Client: The target is tRNA pseudouridine synthase C from Comamonas: MTDLPDRPCYTHPLEILWQDEDMVVVYKPAGWLVHRTPIARHETRFVLQTLRDQIGQHVWPVHRLDQGTCGVLVFALSKPACQKLAACFVDHTARKHYLALARGWLPDEVEVDYALKPDDAPEDAPAQSAQTTLRCLAHLEWPESYDKRHASTRISLVEALPKTGRRHQIRRHLKHESHPIIGDATHGKGPLNRWWAERIGLHRLWLHAHALEIPHPRTGEVMRFCADWRQLAHVPEVQQWQQLLAVPGWQATARGLPASCGLPLPQAV

The starting nanobody, numbered sequentially along its chain, is: QLQLVESGGGLVQAGGSMRLSCAASRNIILYELGWHRQAPGKQRELVAKINIIRASYADSVKGRFTISRDNTKNTVYLQMNSLKVEDTAVYYCAARKPGSDKEYWGQGTQVTVSS

Structure prediction before any mutation:
């Protein structure tokens, strides 16, 4: 038996976190694309198409998550709402909060100001401004050595707060800091990812969009949407995160964990 | 090195429930853990296994059996519901460290399901 999912190909409803006249907020599963693209012609799982069919009306994408990223994703329910919501991602009034598992132990806080080129840009194209704040929430010292230089293998639970929204920004910024995300097939370390997949029992990108703060498109009131792990305890991706964070040996930093999202606290060493 | 001791077996009527426990002599976090069974005259077969996140099951027990682990008590469990006469077997706890061919086995516990 393997850790590969044998789940049916399905029309199972998306988890809706919030819906009103102007917007709908869902929990995006890992491995789903937000919408169809030419390079993804073999994919069959699209959040936009599924949501449109599920709620019986047109939806407009206003931002994206990577295929492997799970978590909070917002759609608009009208063109005026789409314009206002999309502007919040361009002008940085949307505040995004992610969790990641990163190789090694990060410092308490790192501000990364490092410009990024679009992945498909010519080699001589200018890099675009990109900024991410990284905060270490917990350290794990795994009592088994991956390499010969250390007696243990270290990872961090990181909160990432991107100010800009470039493609793969968090993933590339963590790599830039020498702390690539565990399970990142593009920007990570393949042998280390396989080593962890054998122990964790699942090969995936360990990146979660756990909260989003954004002005409501009609009222302007700042809304907070989060992947409440108590509410979402039946969701496979949430269960996976909960199980990993329950492993003995995690040591929380002084920052603590966001209590409002129901995130379990790591156990002390 | 690693020692595994099963408990919880016995006699149960068809349709009933039973929970098996397997206590390990040391920290189990590094191991893939599993339950196997061997009915009289049959080969030993995998029933369920679990690592940190993923549990998997033989087709014959899916939906009826649940494997779980308690890393703080160094114990793995098999919850067996809706038991059938064909579930009668000796049940063995097993552990294997990923990347190793070394397997550790308990002595087994008898489960007998009467009609």
């Amino acid at each position: 038996m393997t850790d590969l999912p044998d789940r049916p190909c399905y029309t199972h409803p998306l988890e809706i976190l919030w819906q009103d006249e102007d917007m709908v907020v869902v929990y995006k599963p890992a491995g789903w694309l937000v919408h169809r693209t030419p390079i993804a012609r073999h994919e069959t799982r699209f959040v936009l198409q599924t949501l449109r069919d599920q709620i019986g009306q047109h939806v407009w994408p206003v931002h994206r998550l990577d295929q492997g990223t799970c978590g909070v994703l917002v759609f608009a329910l009208s063109k005026p709402a789409c314009q206002k919501l999309a502007a919040c991602f361009v002008d940085h009034t949307a505040r995004k909060h992610y969790l990641a598992l990163a190789r090694g132990w990060l410092p308490d806080e790192v501000e990364v100001d490092y410009a990024l080129k679009p992945d498909d840009a010519p080699e001589d194209a200018p890099a675009q401004s990109a900024q991410t704040t990284l905060r270490c929430l917990a350290h794990l010292e795994w009592p088994e050595s991956y390499d010969k230089r250390h007696a243990s293998t270290r990872i961090s639970l990181v909160e990432a707060l991107p100010k800009t929204g470039r493609r793969h920004q968090i993933r590339r910024h963590l790599k830039h800091e020498s702390h690539p995300i565990i399970g990142d097939a593009t920007h990570g370390k393949g042998p280390l990812n396989r080593w962890w997949a054998e122990r964790i029992g699942l090969h995936r990108l360990w990146l979660h969009a756990h909260a989003l703060e954004i002005p409501h498109p009609r009222t302007g009131e700042v809304m907070r949407f989060c992947a409440d792990w108590r509410q979402l305890a039946h969701v496979p991706e949430v269960q996976q995160w909960q199980q990993l964070l329950a492993v003995p040996g995690w040591q929380a930093t002084a920052r603590g964990l966001p209590a409002s999202c129901g995130l379990p606290l790591p156990q002390a060493v | 090195q690693l020692q595994l001791v099963e408990s919880g077996g016995g006699l149960v009527q068809a349709g009933g429930s039973m929970r098996l426990s397997c206590a390990a002599s040391r920290n189990i976090i590094l191991y893939e853990l599993g339950w196997h069974r061997q009915a009289p005259g049959k080969q030993r077969e995998l029933v369920a296994k679990i690592n940190i996140i993923r549990a998997s099951y033989a087709d014959s027990v899916k939906g009826r059996f649940t494997i779980s682990r308690d890393n703080t008590k160094n114990t793995v469990y098999l919850q067996m519901n809706s038991l059938k006469v064909e579930d009668t077997a000796v049940y063995y706890c097993a552990a294997r460290k990923p990347g190793s061919d070394k397997e550790y086995w308990g002595q087994g516990t008898q489960v007998t399901v009467s009609s």

Consultant: Every structure and binding outcome here is a computed prediction, not a lab measurement.

Client: Were the binder to carry L30Q+I52D+I53V, how would it fare?

Consultant: Likely worse than the start, which remains the current lead. Binder L30 lies against target W142, P143 and E144, I52 against a patch including W142, I200, L244 and V247, and I53 against I200, W206 and Q240. The mutant has no reliable placement. Putting charged D52 in that greasy patch is a plausible cause, though the other mutations may contribute.

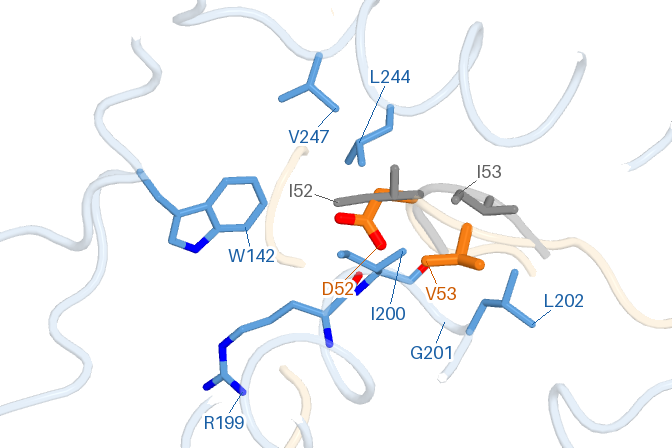
I52D+I53V laid onto the earlier pose near target W142, I200 and L244, with old side chains gray, new ones orange and target residues blue. Each close-up shows one of several predicted models, with close polar atoms joined by dashes; the text goes by what most predictions agree on, which may be fewer bonds.

Client: Where does N51R+R54S+G99S stand?

Consultant: Predicted ahead, so it becomes the current lead. In CDR2, R51 keeps N51's contact with target G201 and adds a hydrogen bond to the E198 backbone. Binder R54 only grazes the target, whereas S54 bonds to the G201 backbone. In CDR3, S99 bonds to target E144, where glycine has no lasting contact. These polar links probably help, but their shares can't be separated.

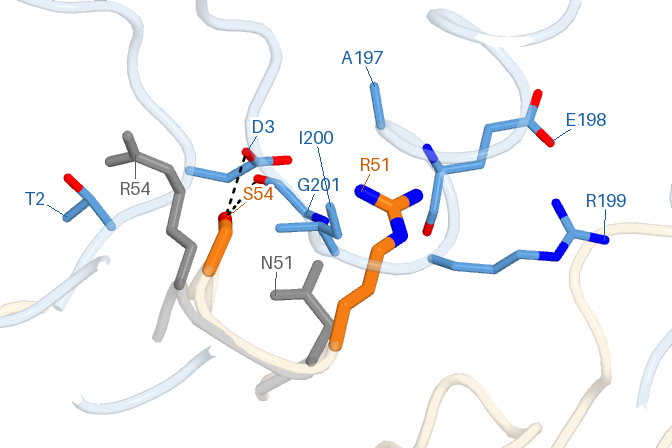
N51R+R54S beside target E198, I200 and G201.

Client: Would I29Y+L30F+Y57W tighten or loosen the grip?

Consultant: Loosen it, by prediction. In CDR1, I29 rests on target W142 and V247, and L30 on W142 and P143, while binder Y57 has no regular partner. The mutant finds no dependable binding position. Neighbouring aromatic rings might crowd CDR1, but that is conjecture.

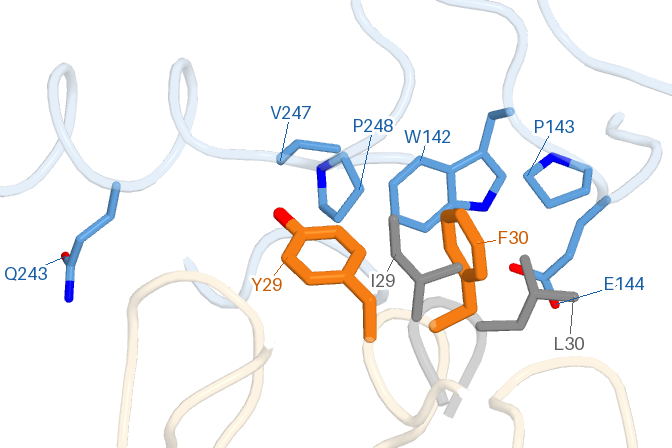
I29Y+L30F near target W142, P143 and V247.

Client: Report the expected outcome of R51H+P98W.

Consultant: Likely greatly impaired, with no convincing bound arrangement. In the current lead, R51 bonds to the target's E198 backbone and P98 leans on target R199. Histidine may lack arginine's reach, and tryptophan may be too bulky for proline's place.

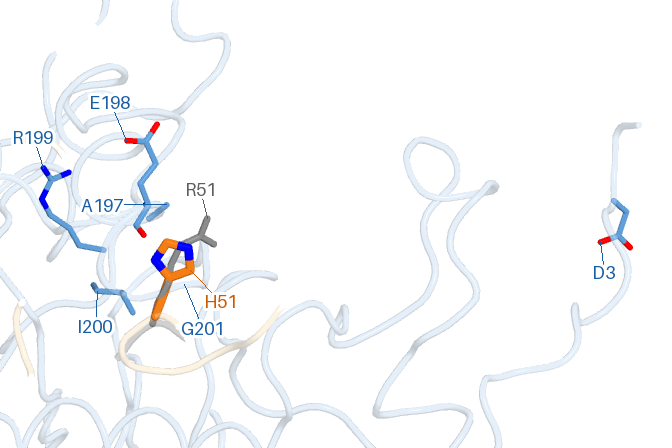
R51H near target E198 and G201.

Client: Would I29W+E32I hurt how the binder sticks?

Consultant: No, it is predicted to help, and both mutations carry forward. W29 keeps I29's contacts with target W142 and V247 and extends to P143 and P248, as suits a broad ring among prolines. Binder E32 has no stable contact, while I32 brushes target E198, perhaps easing repulsion between acids. The binder also shifts: R51 gains target I200 and I52 gains L244, but I52 loses its backbone bond to I200 and framework N71 leaves P248. Neither mutation can take sole credit.

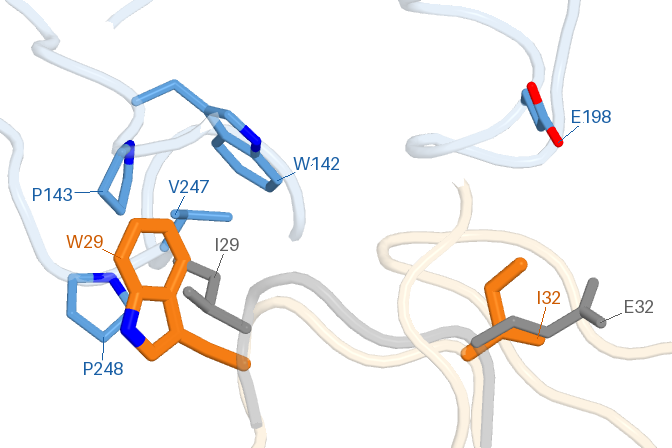
I29W+E32I with target W142, P143, E198, V247 and P248.

Client: How would the binder fare with Y57W alone?

Consultant: Likely worse than the current lead. Neither ring at this CDR2 position holds a consistent contact with the target, so the contacts don't explain the loss.

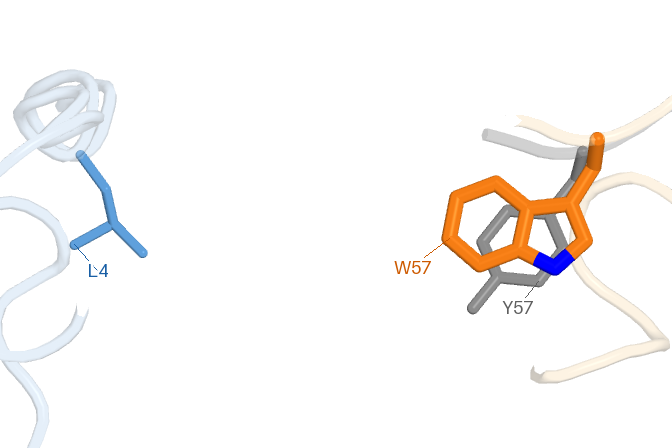
Y57W with target L4.

Client: Where does L30P stand?

Consultant: Far ahead in predicted binding, and it becomes the current lead. Proline touches target W142 and P143 just as leucine does. The gains lie elsewhere: binder I52 recovers its backbone bond to target I200, N71 returns to P248, and K97 bonds to the P143 backbone. A compact residue that restricts the backbone may seat CDR1 better, letting the other loops settle.

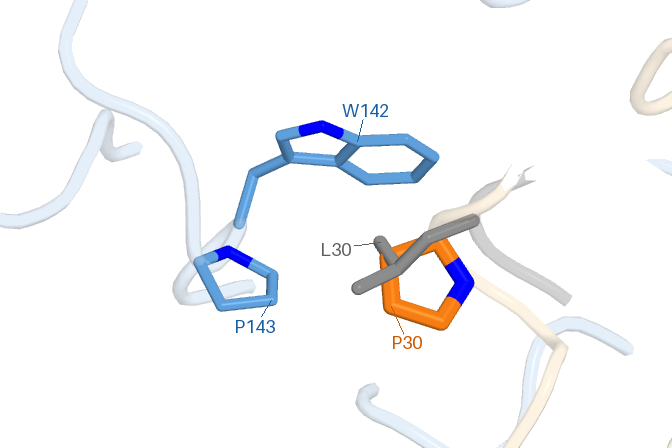
L30P beside target W142 and P143.

Client: Would P30A+I53L+P98V tighten or loosen the grip?

Consultant: Neither, in the prediction, so the current lead stays. A30 retains target W142 and P143. L53 keeps isoleucine's backbone bond to target I200 and its contacts with I200, L202, W206, Q240 and Q243. V98 still meets target E198 and R199, and its backbone adds a bond to E144. Meanwhile, target R199 loses its contact with binder R51 and its backbone bond with I52. These modest nonpolar swaps seem tolerated together, though gains may offset losses.

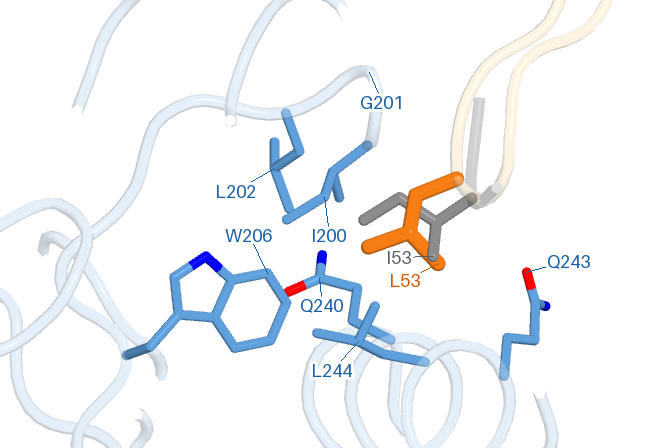
I53L among target I200, L202, W206, Q240 and Q243.

Client: What is the expected outcome of I32V+I53Y+S99D?

Consultant: Likely severely impaired, and its placement is uncertain. Binder I32 only skims target E198, but I53 nestles by I200 and W206, and S99 bonds to E144 through both backbone and side chain. Tyrosine may overfill I53's space, and aspartate could repel that glutamate.

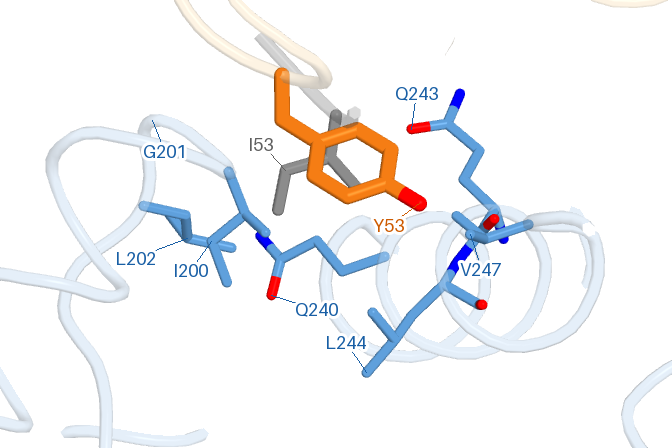
I53Y near target I200, L202 and Q240.

Client: Would I32V+R51G+P98V hurt binding?

Consultant: Yes, it's predicted to hurt badly, leaving no trustworthy pose. Glycine removes the R51 side chain, which runs along target R199 to G201 and bonds to E198's backbone. That is the main suspect, since I32 hardly meets the target and P98V is tolerated in another combination, but it isn't isolated.

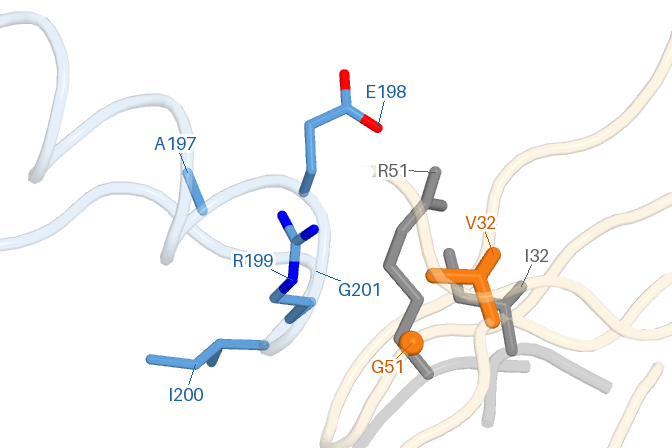
R51G+I32V near target E198, R199 and G201.

Client: Were the binder to carry W29T+R51Y+S99N, how would it fare?

Consultant: Likely far worse, with no clear docking position. In the current lead, W29 spans target L140, W142, P143 and V247 to G249, a surface threonine is probably too small to cover. The other mutations may disturb R51's bond to target E198 and S99's bonds to E144.

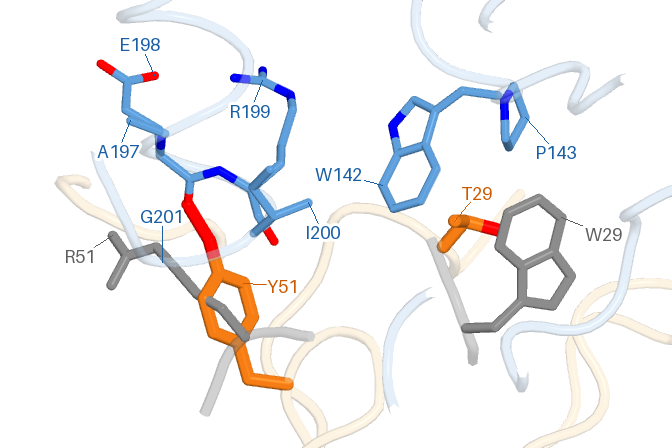
W29T+R51Y with target W142, P143, E198 and G201.

Client: Where does W29V+I53L+K97S stand?

Consultant: Predicted behind the current lead. V29 keeps target W142, V247 and P248 but gives up L140, P143 and G249. L53 loses target L202, and S97 loses lysine's hold on P143 and E144. Binder R51 and I52 also shed some packing. A new salt bridge from binder R96 to target E198 and a bond from S99 to R199 apparently don't compensate.

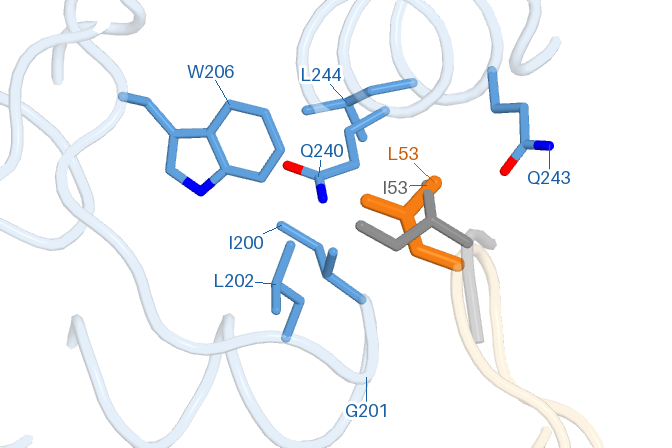
I53L beside target I200, W206 and Q243.

Client: Would R51N+S99K tighten or loosen the grip?

Consultant: It is expected to loosen it greatly. N51 still bonds to the target's E198 backbone but no longer touches I200. K99 loses serine's bonds to target E144 and finds no steady partner. An opposite charge is apparently no substitute for a short, well-placed hydroxyl.

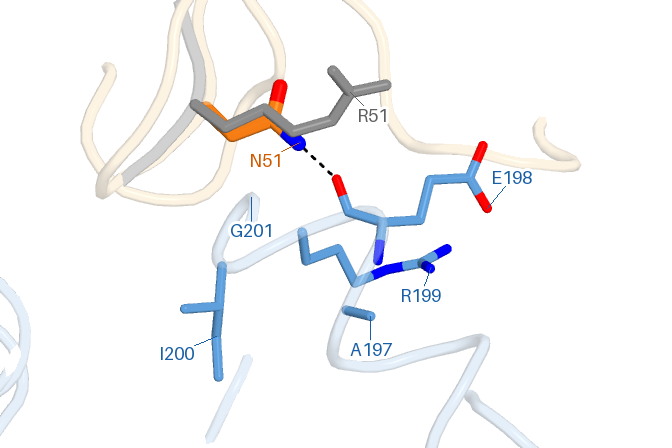
R51N beside target E198, R199, I200 and G201.

Client: Report the expected outcome of I52V+S99G.

Consultant: Likely much impaired. The shorter V52 retains target W142, I200 and L244 but loses V247 and the backbone bond to R199. G99 merely brushes target E144 and R199. Binder K97 also lets go of P143 and E144, and P98 of E198, although R51 gains contact with E198. Both the nonpolar centre and the CDR3 edge seem to suffer.

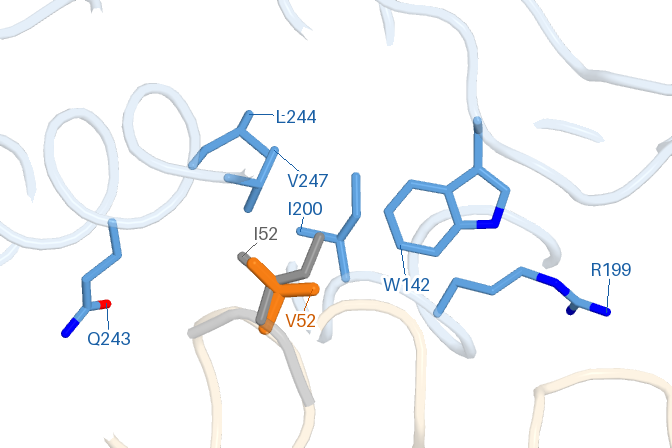
I52V among target W142, I200, L244 and V247.

Client: Would W29L+P30L+R51N hurt how it sticks?

Consultant: Yes, the predicted loss is large. L29 covers only target W142 and V247. L30 adds target E144, but N51, while keeping its E198 bond, loses R199 and I200. Binder I52 also leaves target L244 and V247, and K97 loses its P143 bond. This fits the idea that CDR1 helps seat the other loops, though R51N could contribute.

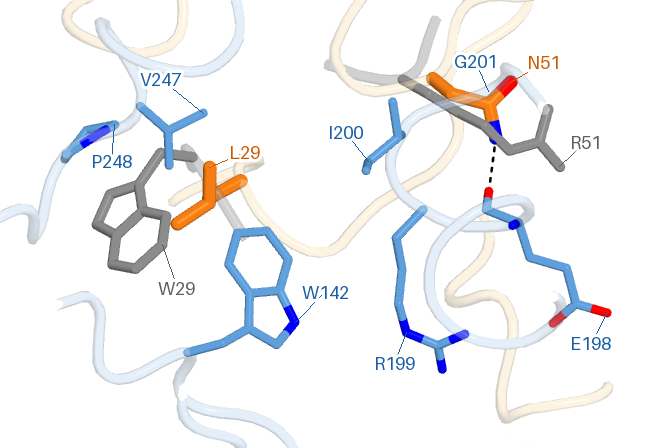
W29L+R51N with target W142, E198, G201 and V247.

Client: How would the binder fare with K97D+S99T?

Consultant: Likely far worse, with no credible bound position. K97 bonds to the target's P143 backbone and lies against E144, which is also S99's partner. Aspartate would bring a like charge toward that acid, and threonine's extra methyl might upset the hydrogen bonding.

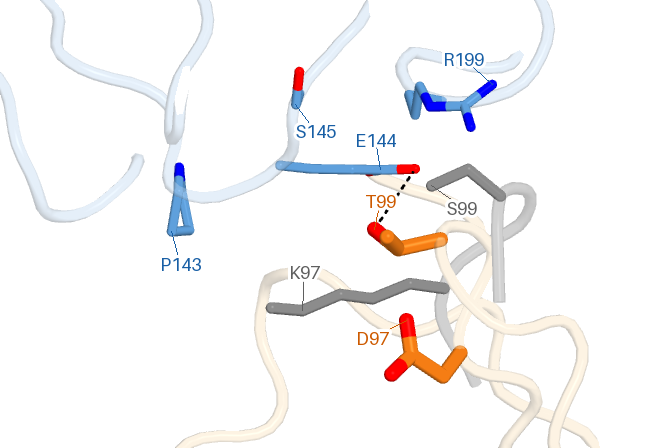
K97D+S99T near target P143 and E144.

Client: Where does I52F+I53L stand?

Consultant: Far behind, by prediction, and the mutant can't be placed reliably. I52 fits among target W142, I200, L244 and V247, with I53 alongside on I200 and W206. Since I53L appears in a mutant that holds level, the likelier problem is phenylalanine overfilling I52's space.

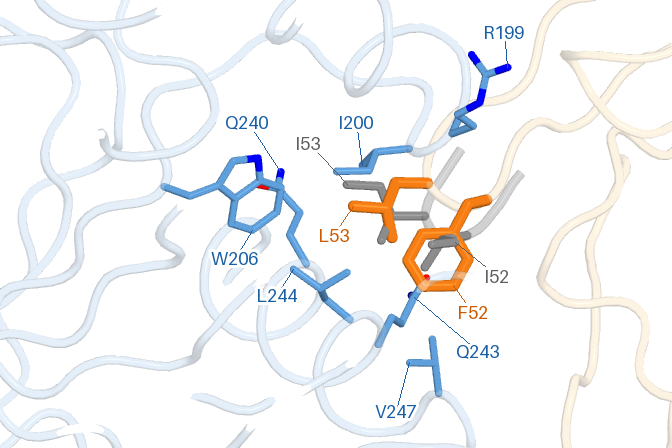
I52F+I53L near target I200, W206, L244 and V247.

Client: Which design is best overall?

Consultant: The one carrying I29W+L30P+E32I+N51R+R54S+G99S. It has a confidently modelled interface and is predicted to bind far better than the start: QLQLVESGGGLVQAGGSMRLSCAASRNIWPYILGWHRQAPGKQRELVAKIRIISASYADSVKGRFTISRDNTKNTVYLQMNSLKVEDTAVYYCAARKPSSDKEYWGQGTQVTVSS

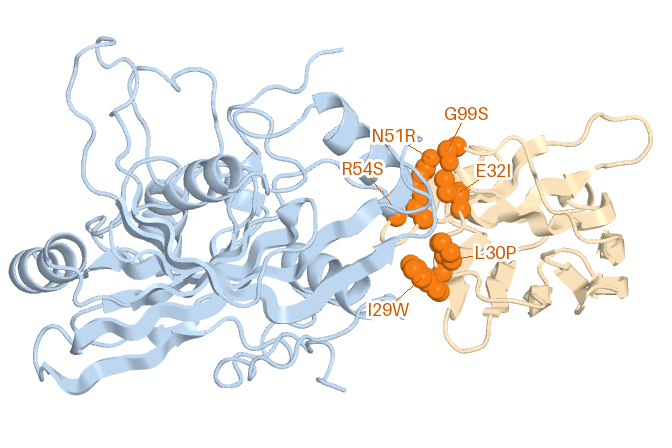
The whole final complex, with the target pale blue, the binder pale orange and side chains that differ from the start as orange spheres.

Client: What does this target want from a binder?

Consultant: The predictions favor a closely fitted nonpolar centre bordered by hydrogen bonds. In CDR1, that means broad W29 over the target's W142 and V247 region, next to a compact residue at 30. Proline there is the only gain traced to a single mutation; the other preferences are largely inferred from combinations.

In CDR2, they favor isoleucine at 52 and isoleucine or perhaps leucine at 53, with their backbones bonded to target I200. On either side, long R51 and small S54 bond to the target backbone at E198 and G201. In CDR3, they favor positive K97 and small, polar S99 at target P143 and E144, with a modest nonpolar residue at 98.

They argue against shrinking W29 or R51, putting charge or a different size at 52, placing aromatic rings at 30, 53 or 98, and replacing S99. They also disfavor tryptophan at 57 and acidic side chains facing target E144.